# Substitutions in a minibinder against MTH_862

The target is the uncharacterized protein MTH_862 from Methanothermobacter thermautotrophicus.

Target sequence: MEKLKEFRGIKEHLGVFREAVKDAERIGFAGVPGVCTPFAQLFAYAVRDKDNIFIPNTDFSKARKLEVTEYGVELGEISPGNVDVLVLLGGLSMPGIGSDIEDVKKLVEDALEEGGELMGLCYMDMFARAGWYELLDFDCVINADIDGYVLRG

Starting binder sequence: NAFYRFIVQVHSGFLIPILREGGVSEAEAARRVLYAVENGSESILDRAAELLLDPDEGEADRKVLRGILLSMLRVLHKYYKKLQ

This is the structural model for those sequences.
């Protein structure tokens, strides 16, 4: 993988994502439920003109619509239809809580339309650290670093 | 646990810069996030949602963003408590 572009701050982060998926009609976000959900909600909001679904871990049959409501973005009805872009959230690669790479490969085969794009969306080089750049044919990975903070009461 | 610390780092590292862009110091932004995290308080969410708005967005959009940020704060609170 080669670095194509740098960005700084949340609005540029969302903007890079919007541009990367601008031609997609239907986007799947696969991630660890709970932990990854708020990021799936935020990025789906950024592209809320599209059909967005959340795939819990790699269980495509349990995919649900990500729907903008008056009070946030919520999980709606079961909707396991194929997607133009499949976005893997970095939590999937974390030992102990993520998914086995073979299950992820099957998700890609089952969910992604022919000619569709496989994307990663992660922090702190999670996919690189897990060796997933060698295991999956990512078309694009959007990665952000987080500065460390010491919080004291 | 390294996993819990990572989750707290990512979520807090997302929220703190939002508040800083509103003109408070990084130290003050961190204090406000820590207070919200420790107490499960929603005190930062209205301002954080306002700061995320695009120029053509309004009150309905702010409420949506507030709800998303609440989801993030709830995850952050949960994993912060697991570190205690």
């Amino acid at each position: 993988m080669e670095k194509l572009k740098e960005f700084r701050g949340i609005k540029e982060h969302l903007g890079v994502f919007r541009e990367a998926v601008k031609d997609a009609e239907r986007i799947g976000f696969a991630g660890v439920p709970g932990v990854c959900t708020p990021f799936a909600q935020l990025f789906a909001y950024a592209v809320r003109d599209k059909d967005n679904i959340f795939i819990p871990n790699t269980d495509f049959s349990k995919a649900r619509k990500l729907e903008v409501t008056e009070y946030g973005v919520e999980l709606g009805e079961i909707s396991p239809g194929n997607v133009d872009v499949l976005v893997l959230l970095g939590g999937l690669s974390m030992p102990g809580i993520g998914s086995d790479i073979e299950d992820v490969k099957k998700l890609v085969e089952d969910a992604l339309e022919e000619g569709g794009e496989l994307m990663g969306l992660c922090y702190m080089d999670m996919f690189a650290r897990a060796g997933w750049y060698e295991l999956l044919d990512f078309d694009c990975v959007i990665n952000a670093d987080i500065d460390g903070y010491v919080l004291r009461g | 646990n390294a996993f819990y610390r990572f989750i707290v780092q990512v979520h807090s590292g997302f929220l703190i810069p939002i508040l800083r862009e509103g003109g408070v110091s990084e130290a003050e932004a961190a204090r406000r996030v820590l207070y919200a995290v420790e107490n499960g308080s929603e005190s930062i969410l209205d301002r954080a949602a306002e700061l995320l708005l695009d120029p053509d967005e309004g009150e309905a959009d702010r409420k949506v963003l507030r709800g998303i940020l609440l989801s993030m704060l709830r995850v952050l609170h949960k994993y912060y408590k697991k570190l205690q």

All structures and outcomes here are computed predictions, not measurements, and real binding may differ.

## Step 1: Glu26Tyr and Glu38Thr

Glu26Tyr and Glu38Thr leave predicted binding about level with the starting design, which remains the template for further substitutions. In binder helix 2, Glu26 rests against target Tyr149, whereas Tyr26 lies along Asp147, Gly148 and Tyr149 and hydrogen-bonds to their backbone. Binder position 38 loses a marginal contact with target Gly153. The added hydrogen bonds bring no evident net benefit.

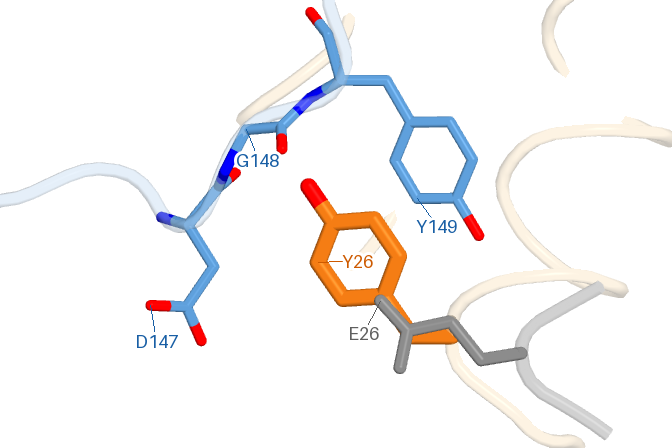
Glu26Tyr beside target Asp147, Gly148 and Tyr149, with the old side chain gray, the new one orange and target residues blue. Each close-up shows one of several predicted models, with close polar atoms joined by dashes; the text follows the consensus of the predictions, so the two can differ.

## Step 2: Phe3Val, Leu34Met and Ile68Tyr

Together, Phe3Val, Leu34Met and Ile68Tyr cause a large predicted loss and are discarded. Val3 still meets target Met94 and Ile97, while Met34 trades target Arg152 for Tyr149. In helix 4, Tyr68 keeps isoleucine's target neighbors, Gln41, Leu42, Tyr45 and Val73, and adds backbone hydrogen bonds. The ring may be too bulky here, although its effect is not isolated.

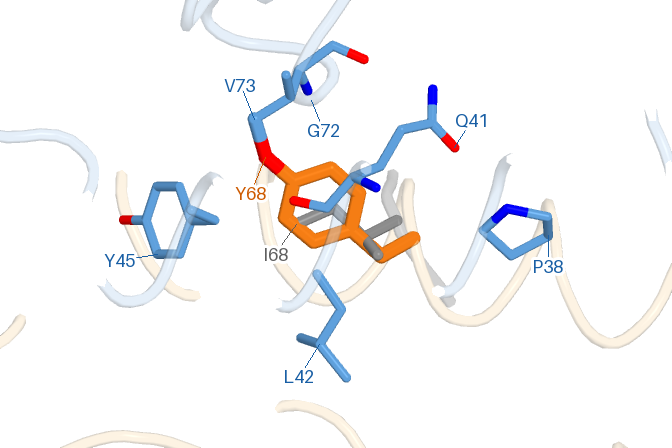
Ile68Tyr among target Gln41, Leu42, Tyr45 and Val73.

## Step 3: Val10Phe, Leu52Val and Leu53Arg

The variant with Val10Phe, Leu52Val and Leu53Arg comes out behind in the prediction, so the template stands. Val52 and Arg53 preserve the contacts with target Ile10 and Lys11. In helix 1, Phe10 reaches beyond target Phe39 and Tyr123 to Met126 and Ile146, while binder Phe6 loses target Met124 and Met126. The larger side chain may displace its neighbor.

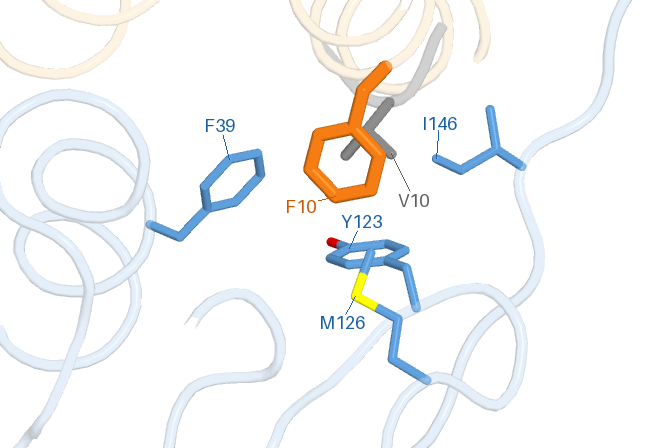
Val10Phe with target Phe39, Tyr123, Met126 and Ile146.

## Step 4: Val64Thr

Val64Thr is essentially neutral in the prediction and is not adopted. This helix 4 position stays against target Tyr45 and Gly72, exchanging contact with Val68 for a hydrogen bond to the Thr69 backbone. Threonine resembles valine in shape, and its hydroxyl plausibly compensates for the lost packing.

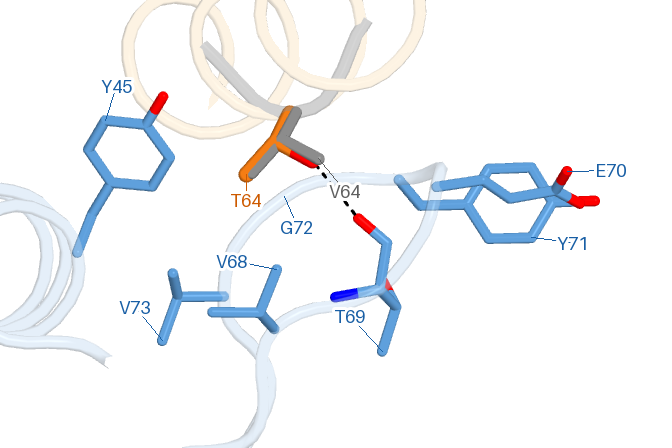
Val64Thr near target Tyr45, Val68, Thr69 and Gly72.

## Step 5: Glu38Trp, Met72Trp and Val75Asn

With Glu38Trp, Met72Trp and Val75Asn, the design is predicted to bind more weakly and is set aside. Trp38 reaches target Leu151, and Trp72 in helix 4 adds target Leu42 to methionine's partners, Pro38 and Phe39. Asn75 gives up valine's contact with target Pro38 for a hydrogen bond to the Gly34 backbone. Crowding by tryptophan or the loss of nonpolar packing could be responsible.

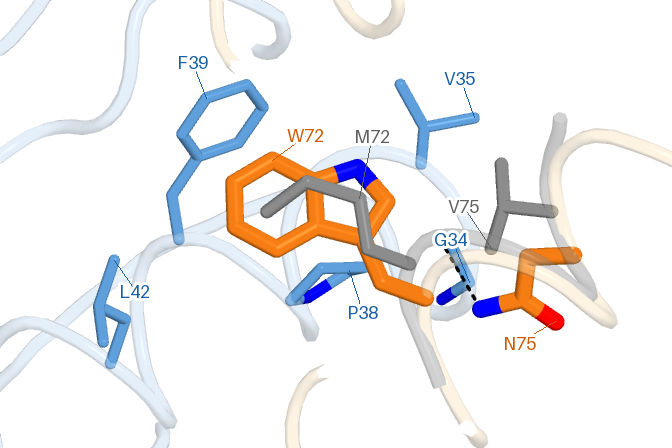
Met72Trp and Val75Asn beside target Gly34, Pro38, Phe39 and Leu42.

## Step 6: Leu51Ala

Leu51Ala makes little predicted difference, leaving the template unchanged. Leu51, in helix 3, only grazes target Lys11, whereas Ala51 forms a backbone hydrogen bond to it. Binder Asp54 also loses its salt bridge to target Arg18. The leucine side chain appears dispensable.

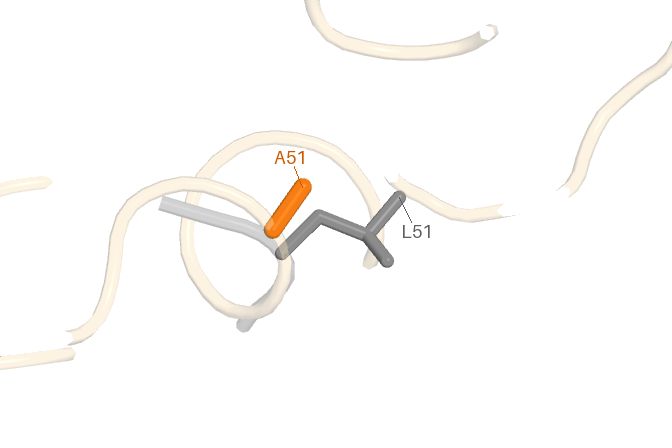
Leu51Ala, with no target residue near enough to be drawn.

## Step 7: His11Val

The predicted effect of His11Val is negative, and histidine is retained. His11 lies against target Phe39, but valine finds no stable partner. Elsewhere in helix 1, binder Phe3 and Phe6 both lose target Met94, suggesting that the short, branched side chain changes how the helix is seated.

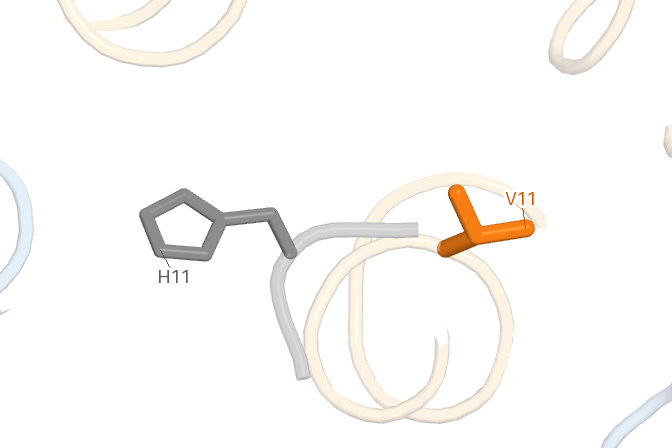
His11Val, with the old binder overlaid on the new pose and no target residue close enough to draw.

## Step 8: Phe3Ile, His11Phe and Tyr79Glu

Combining Phe3Ile, His11Phe and Tyr79Glu gives a predicted loss, and none is kept. Ile3 holds target Ile97 but not Met94, Phe11 lacks histidine's contact with target Phe39, and Glu79 in helix 4 lacks tyrosine's contact with target Val35. Any of these could contribute. An aromatic ring alone seems insufficient to reproduce the packing of His11.

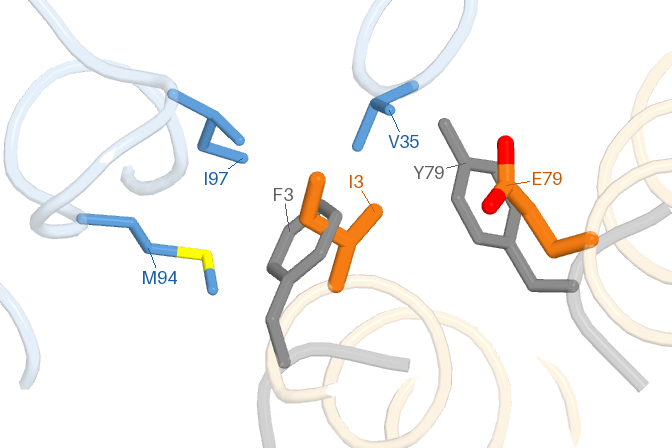
Phe3Ile and Tyr79Glu with target Val35, Met94 and Ile97.

## Step 9: Ile68Thr

Ile68Thr comes out far behind in the prediction and is rejected. Threonine still touches target Gln41 and Leu42 and hydrogen-bonds to the Val73 backbone, but no longer packs against Tyr45 or Val73. Taken with the tyrosine variant, this suggests a largely hydrophobic pocket that suits an aliphatic side chain of isoleucine's size.

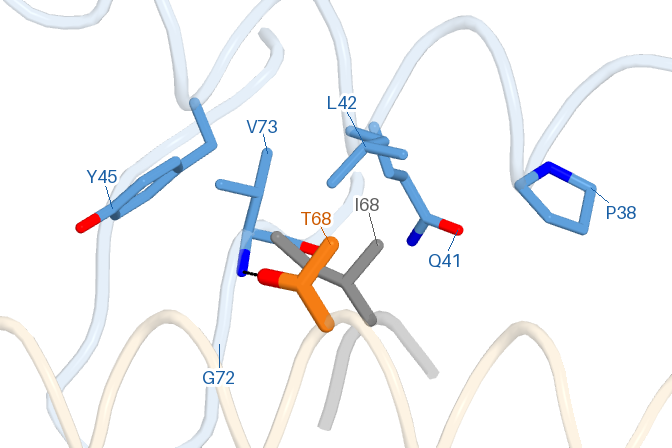
Ile68Thr surrounded by target Gln41, Leu42, Tyr45 and Val73.

## Step 10: Phe3Ala, Gly13Asn and Phe14Leu

Predicted binding hardly moves with Phe3Ala, Gly13Asn and Phe14Leu, so the template stays. Ala3 keeps only target Ile97, and Asn13 firms up a marginal contact with target Ile146. Leu14 retains target Phe39 while exchanging Ile10 and Leu42 for Tyr123. Neither of these helix 1 rings appears essential, though opposing effects could cancel.

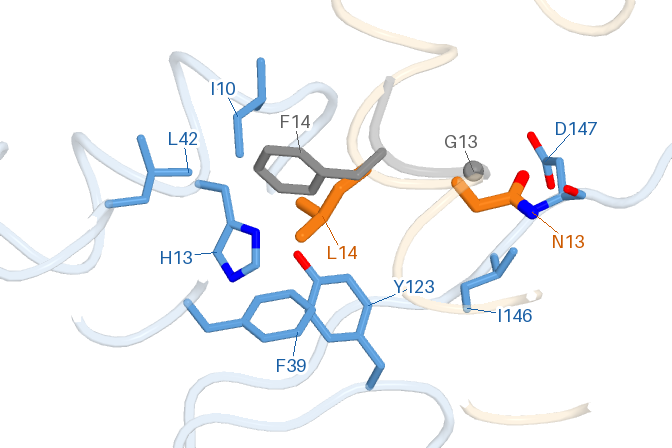
Phe14Leu and Gly13Asn near target Ile10, Phe39, Leu42, Tyr123 and Ile146.

## Step 11: Phe3Glu, Val64Thr and Met72Phe

Phe3Glu, Val64Thr and Met72Phe yield a predicted gain, and this variant becomes the template. Glu3 maintains contact with target Met94, and Thr64 again bonds to the backbone of target Thr69. Phe72 covers target Leu42 as well as Pro38 and Phe39. Since Val64Thr alone is neutral, the other two are likelier contributors. Phenylalanine may fill this hydrophobic patch better than methionine without tryptophan's bulk, but no variant tests it alone.

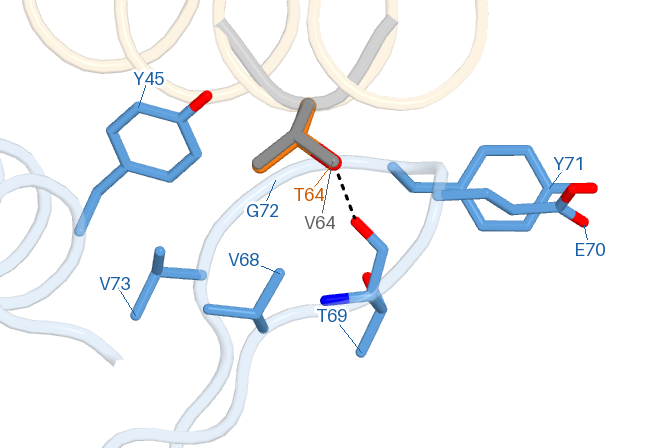
Val64Thr against target Tyr45 and the segment from Val68 to Val73.

## Step 12: Phe6Met and Phe14Val

With Phe6Met and Phe14Val, the design is predicted to bind more tightly than the new template, and both are carried forward. Met6 touches the same target residues as the ring it replaces: Met94, Met124 and Met126. Val14 keeps target Phe39 but gives up Ile10 and Leu42. The contacts do not explain the gain; less bulky side chains may let helix 1 settle more comfortably.

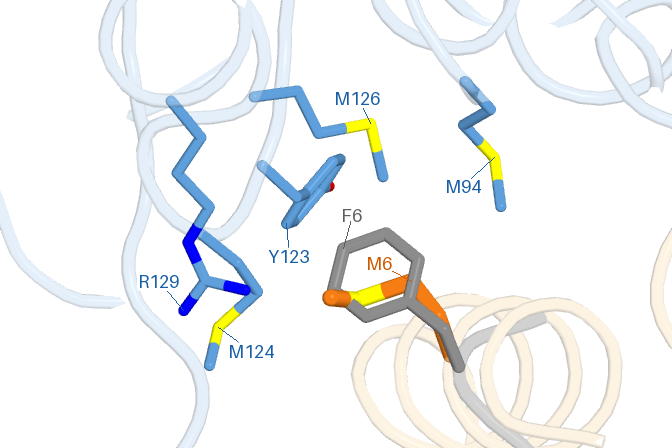
Phe6Met among target Met94, Met124 and Met126.

## Step 13: Pro17Gly

Pro17Gly comes out slightly ahead in the prediction and joins the template. Proline only brushes target Tyr149, and glycine has no lasting contact. Nearby, binder Glu21 now meets target Gly9 and hydrogen-bonds to the Ile10 backbone, while binder Ile7 gains target Met94. Proline lacks the amide hydrogen used in helical bonding, so its removal may relax helix 1.

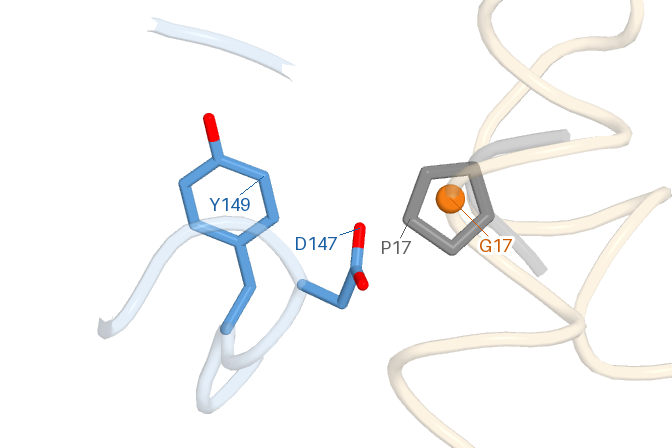
Pro17Gly near target Asp147 and Tyr149.

## Step 14: Leu52Asp and Val75Tyr

A large predicted loss follows Leu52Asp and Val75Tyr, and both are dropped. Asp52 forfeits leucine's packing against target Ile10. It makes a backbone hydrogen bond to target Lys11, but binder Leu51 and Leu53 lose theirs. Tyr75 keeps target Pro38 and adds Gly34. A charge at a hydrophobic contact, excess bulk at position 75, or both may be responsible.

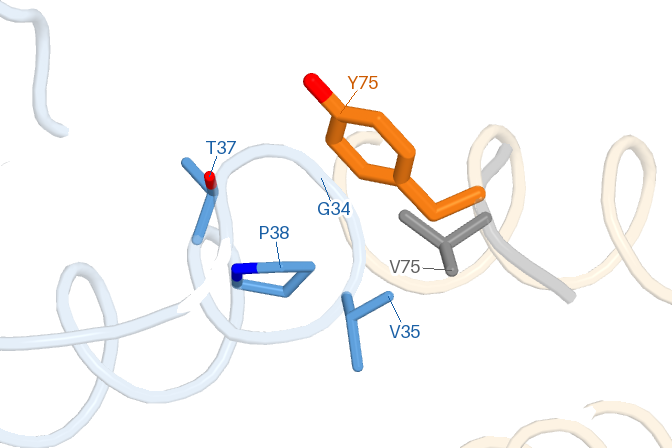
Val75Tyr beside target Gly34, Val35, Thr37 and Pro38.

## Step 15: Ser71Asn

Ser71Asn has no appreciable predicted effect, and serine stays. Both residues sit against target Pro38 and hydrogen-bond to Gln41, so either small polar side chain appears to serve at this helix 4 position.

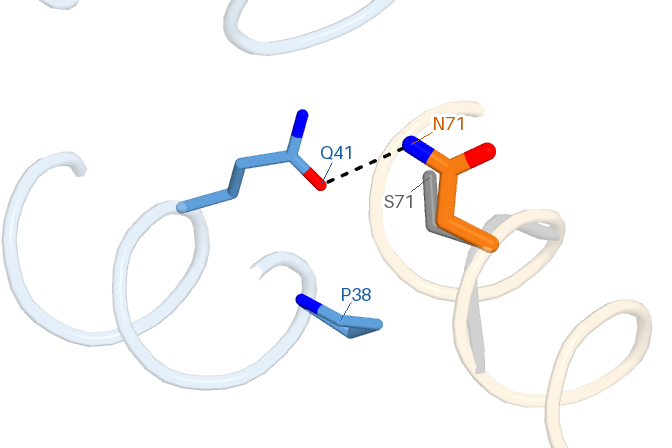
Ser71Asn with target Pro38 and Gln41.

## Step 16: Arg20Met and Glu26Ala

The pair Arg20Met and Glu26Ala roughly ties with the template in the prediction and is not retained. Neither residue at binder position 20 engages the target consistently, and Ala26 keeps only a trace of glutamate's contact with target Tyr149. As in step 1, that contact seems to matter little.

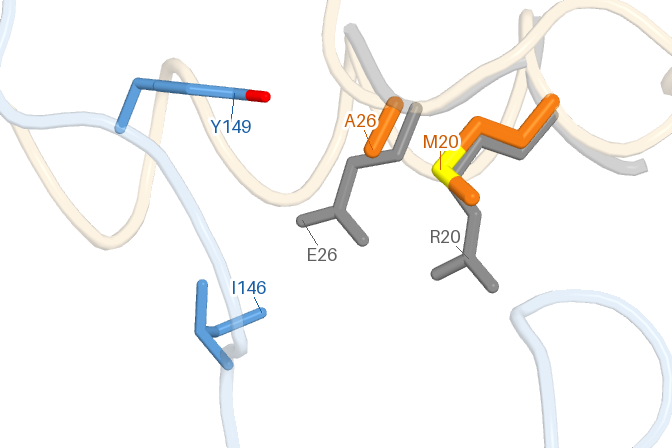
Glu26Ala and Arg20Met with target Ile146 and Tyr149.

## Step 17: Val14His and Val75Gln

For Val14His with Val75Gln, the predicted effect is slightly negative, so both valines remain. His14 keeps target Phe39, adds Ile10 and hydrogen-bonds to Tyr123. Gln75 keeps target Pro38, adds Gly34 and bonds to the Val35 backbone. These additions may not repay the cost of removing polar groups from water.

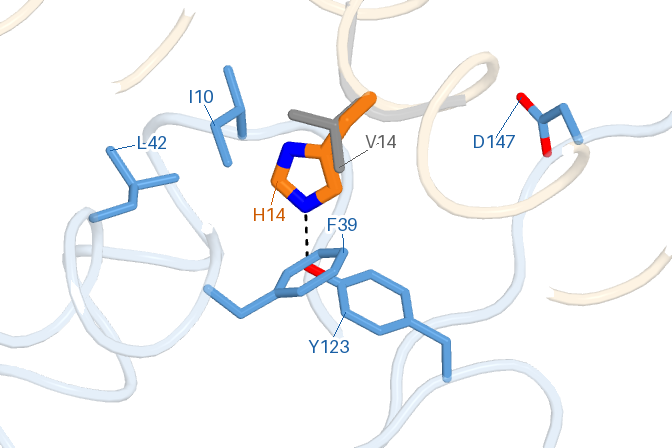
Val14His near target Ile10, Phe39 and Tyr123.

## Step 18: Gly13Asn and Thr64Val

Gly13Asn and Thr64Val leave predicted binding much as it is, and the template is unchanged. Unlike glycine, Asn13 touches target Ile146 and makes a backbone hydrogen bond to Tyr149. Val64 recovers target Val68 at the expense of the Thr69 bond, again suggesting that valine and threonine are interchangeable here.

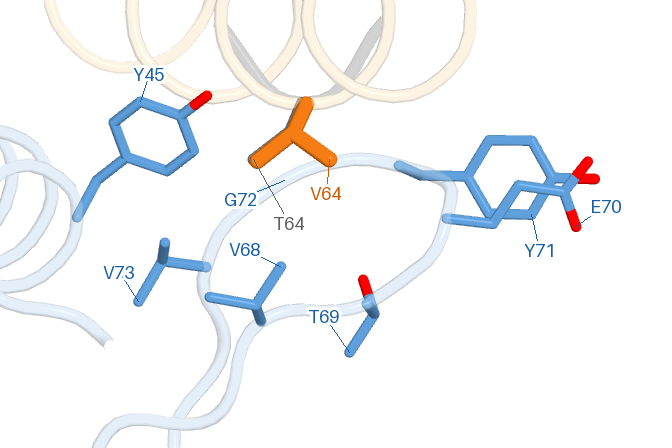
Thr64Val beside target Tyr45, Val68, Thr69 and Gly72.

## Final design and what the predictions favor

The best design overall is that of step 13, which carries Phe3Glu, Phe6Met, Phe14Val, Pro17Gly, Val64Thr and Met72Phe. It is predicted to bind far more tightly than the starting design, with a confidently modelled interface.

Final binder sequence: NAEYRMIVQVHSGVLIGILREGGVSEAEAARRVLYAVENGSESILDRAAELLLDPDEGEADRKTLRGILLSFLRVLHKYYKKLQ

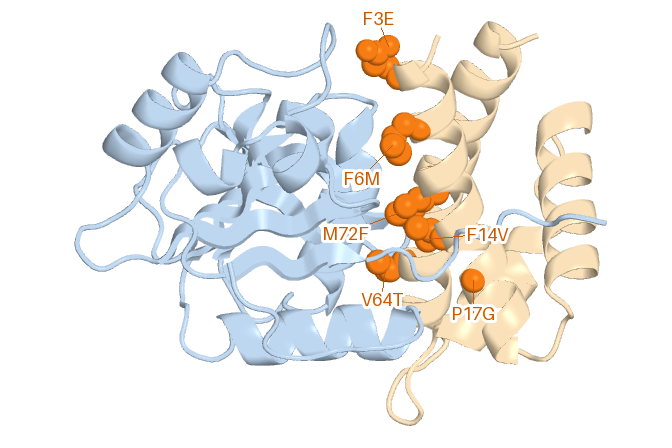
The final complex, with the target pale blue, the binder pale orange and side chains that differ from the start as orange spheres.

The predictions favor closely fitted nonpolar packing from binder helices 1 and 4. In helix 4, the clearest preference is for Ile68, against target Leu42, Tyr45 and Val73. Binder Phe72, Val75 and Tyr79 cover target Val35, Pro38 and Phe39, though their support comes from combined substitutions. Position 64 accepts valine or threonine, and position 71 serine or asparagine.

In helix 1, the favored arrangement puts Met6 against the target's methionine cluster and Val10, His11 and Val14 around target Phe39, with glycine slightly preferred to proline at 17. Position 3 does not appear to need a ring. Beyond these helices, the best design keeps Leu52 on target Ile10, and salt bridges from Asp54 and Glu57 to target Arg18 and Arg48.

The predictions argue against threonine at binder position 68 and valine at 11. Less directly, they disfavor large rings at 10, 68 and 75, tryptophan at 72, polar residues at 75, and negative charge at 52 or 79. Extra hydrogen bonds or contacts around target Tyr149 do not reliably improve predicted binding.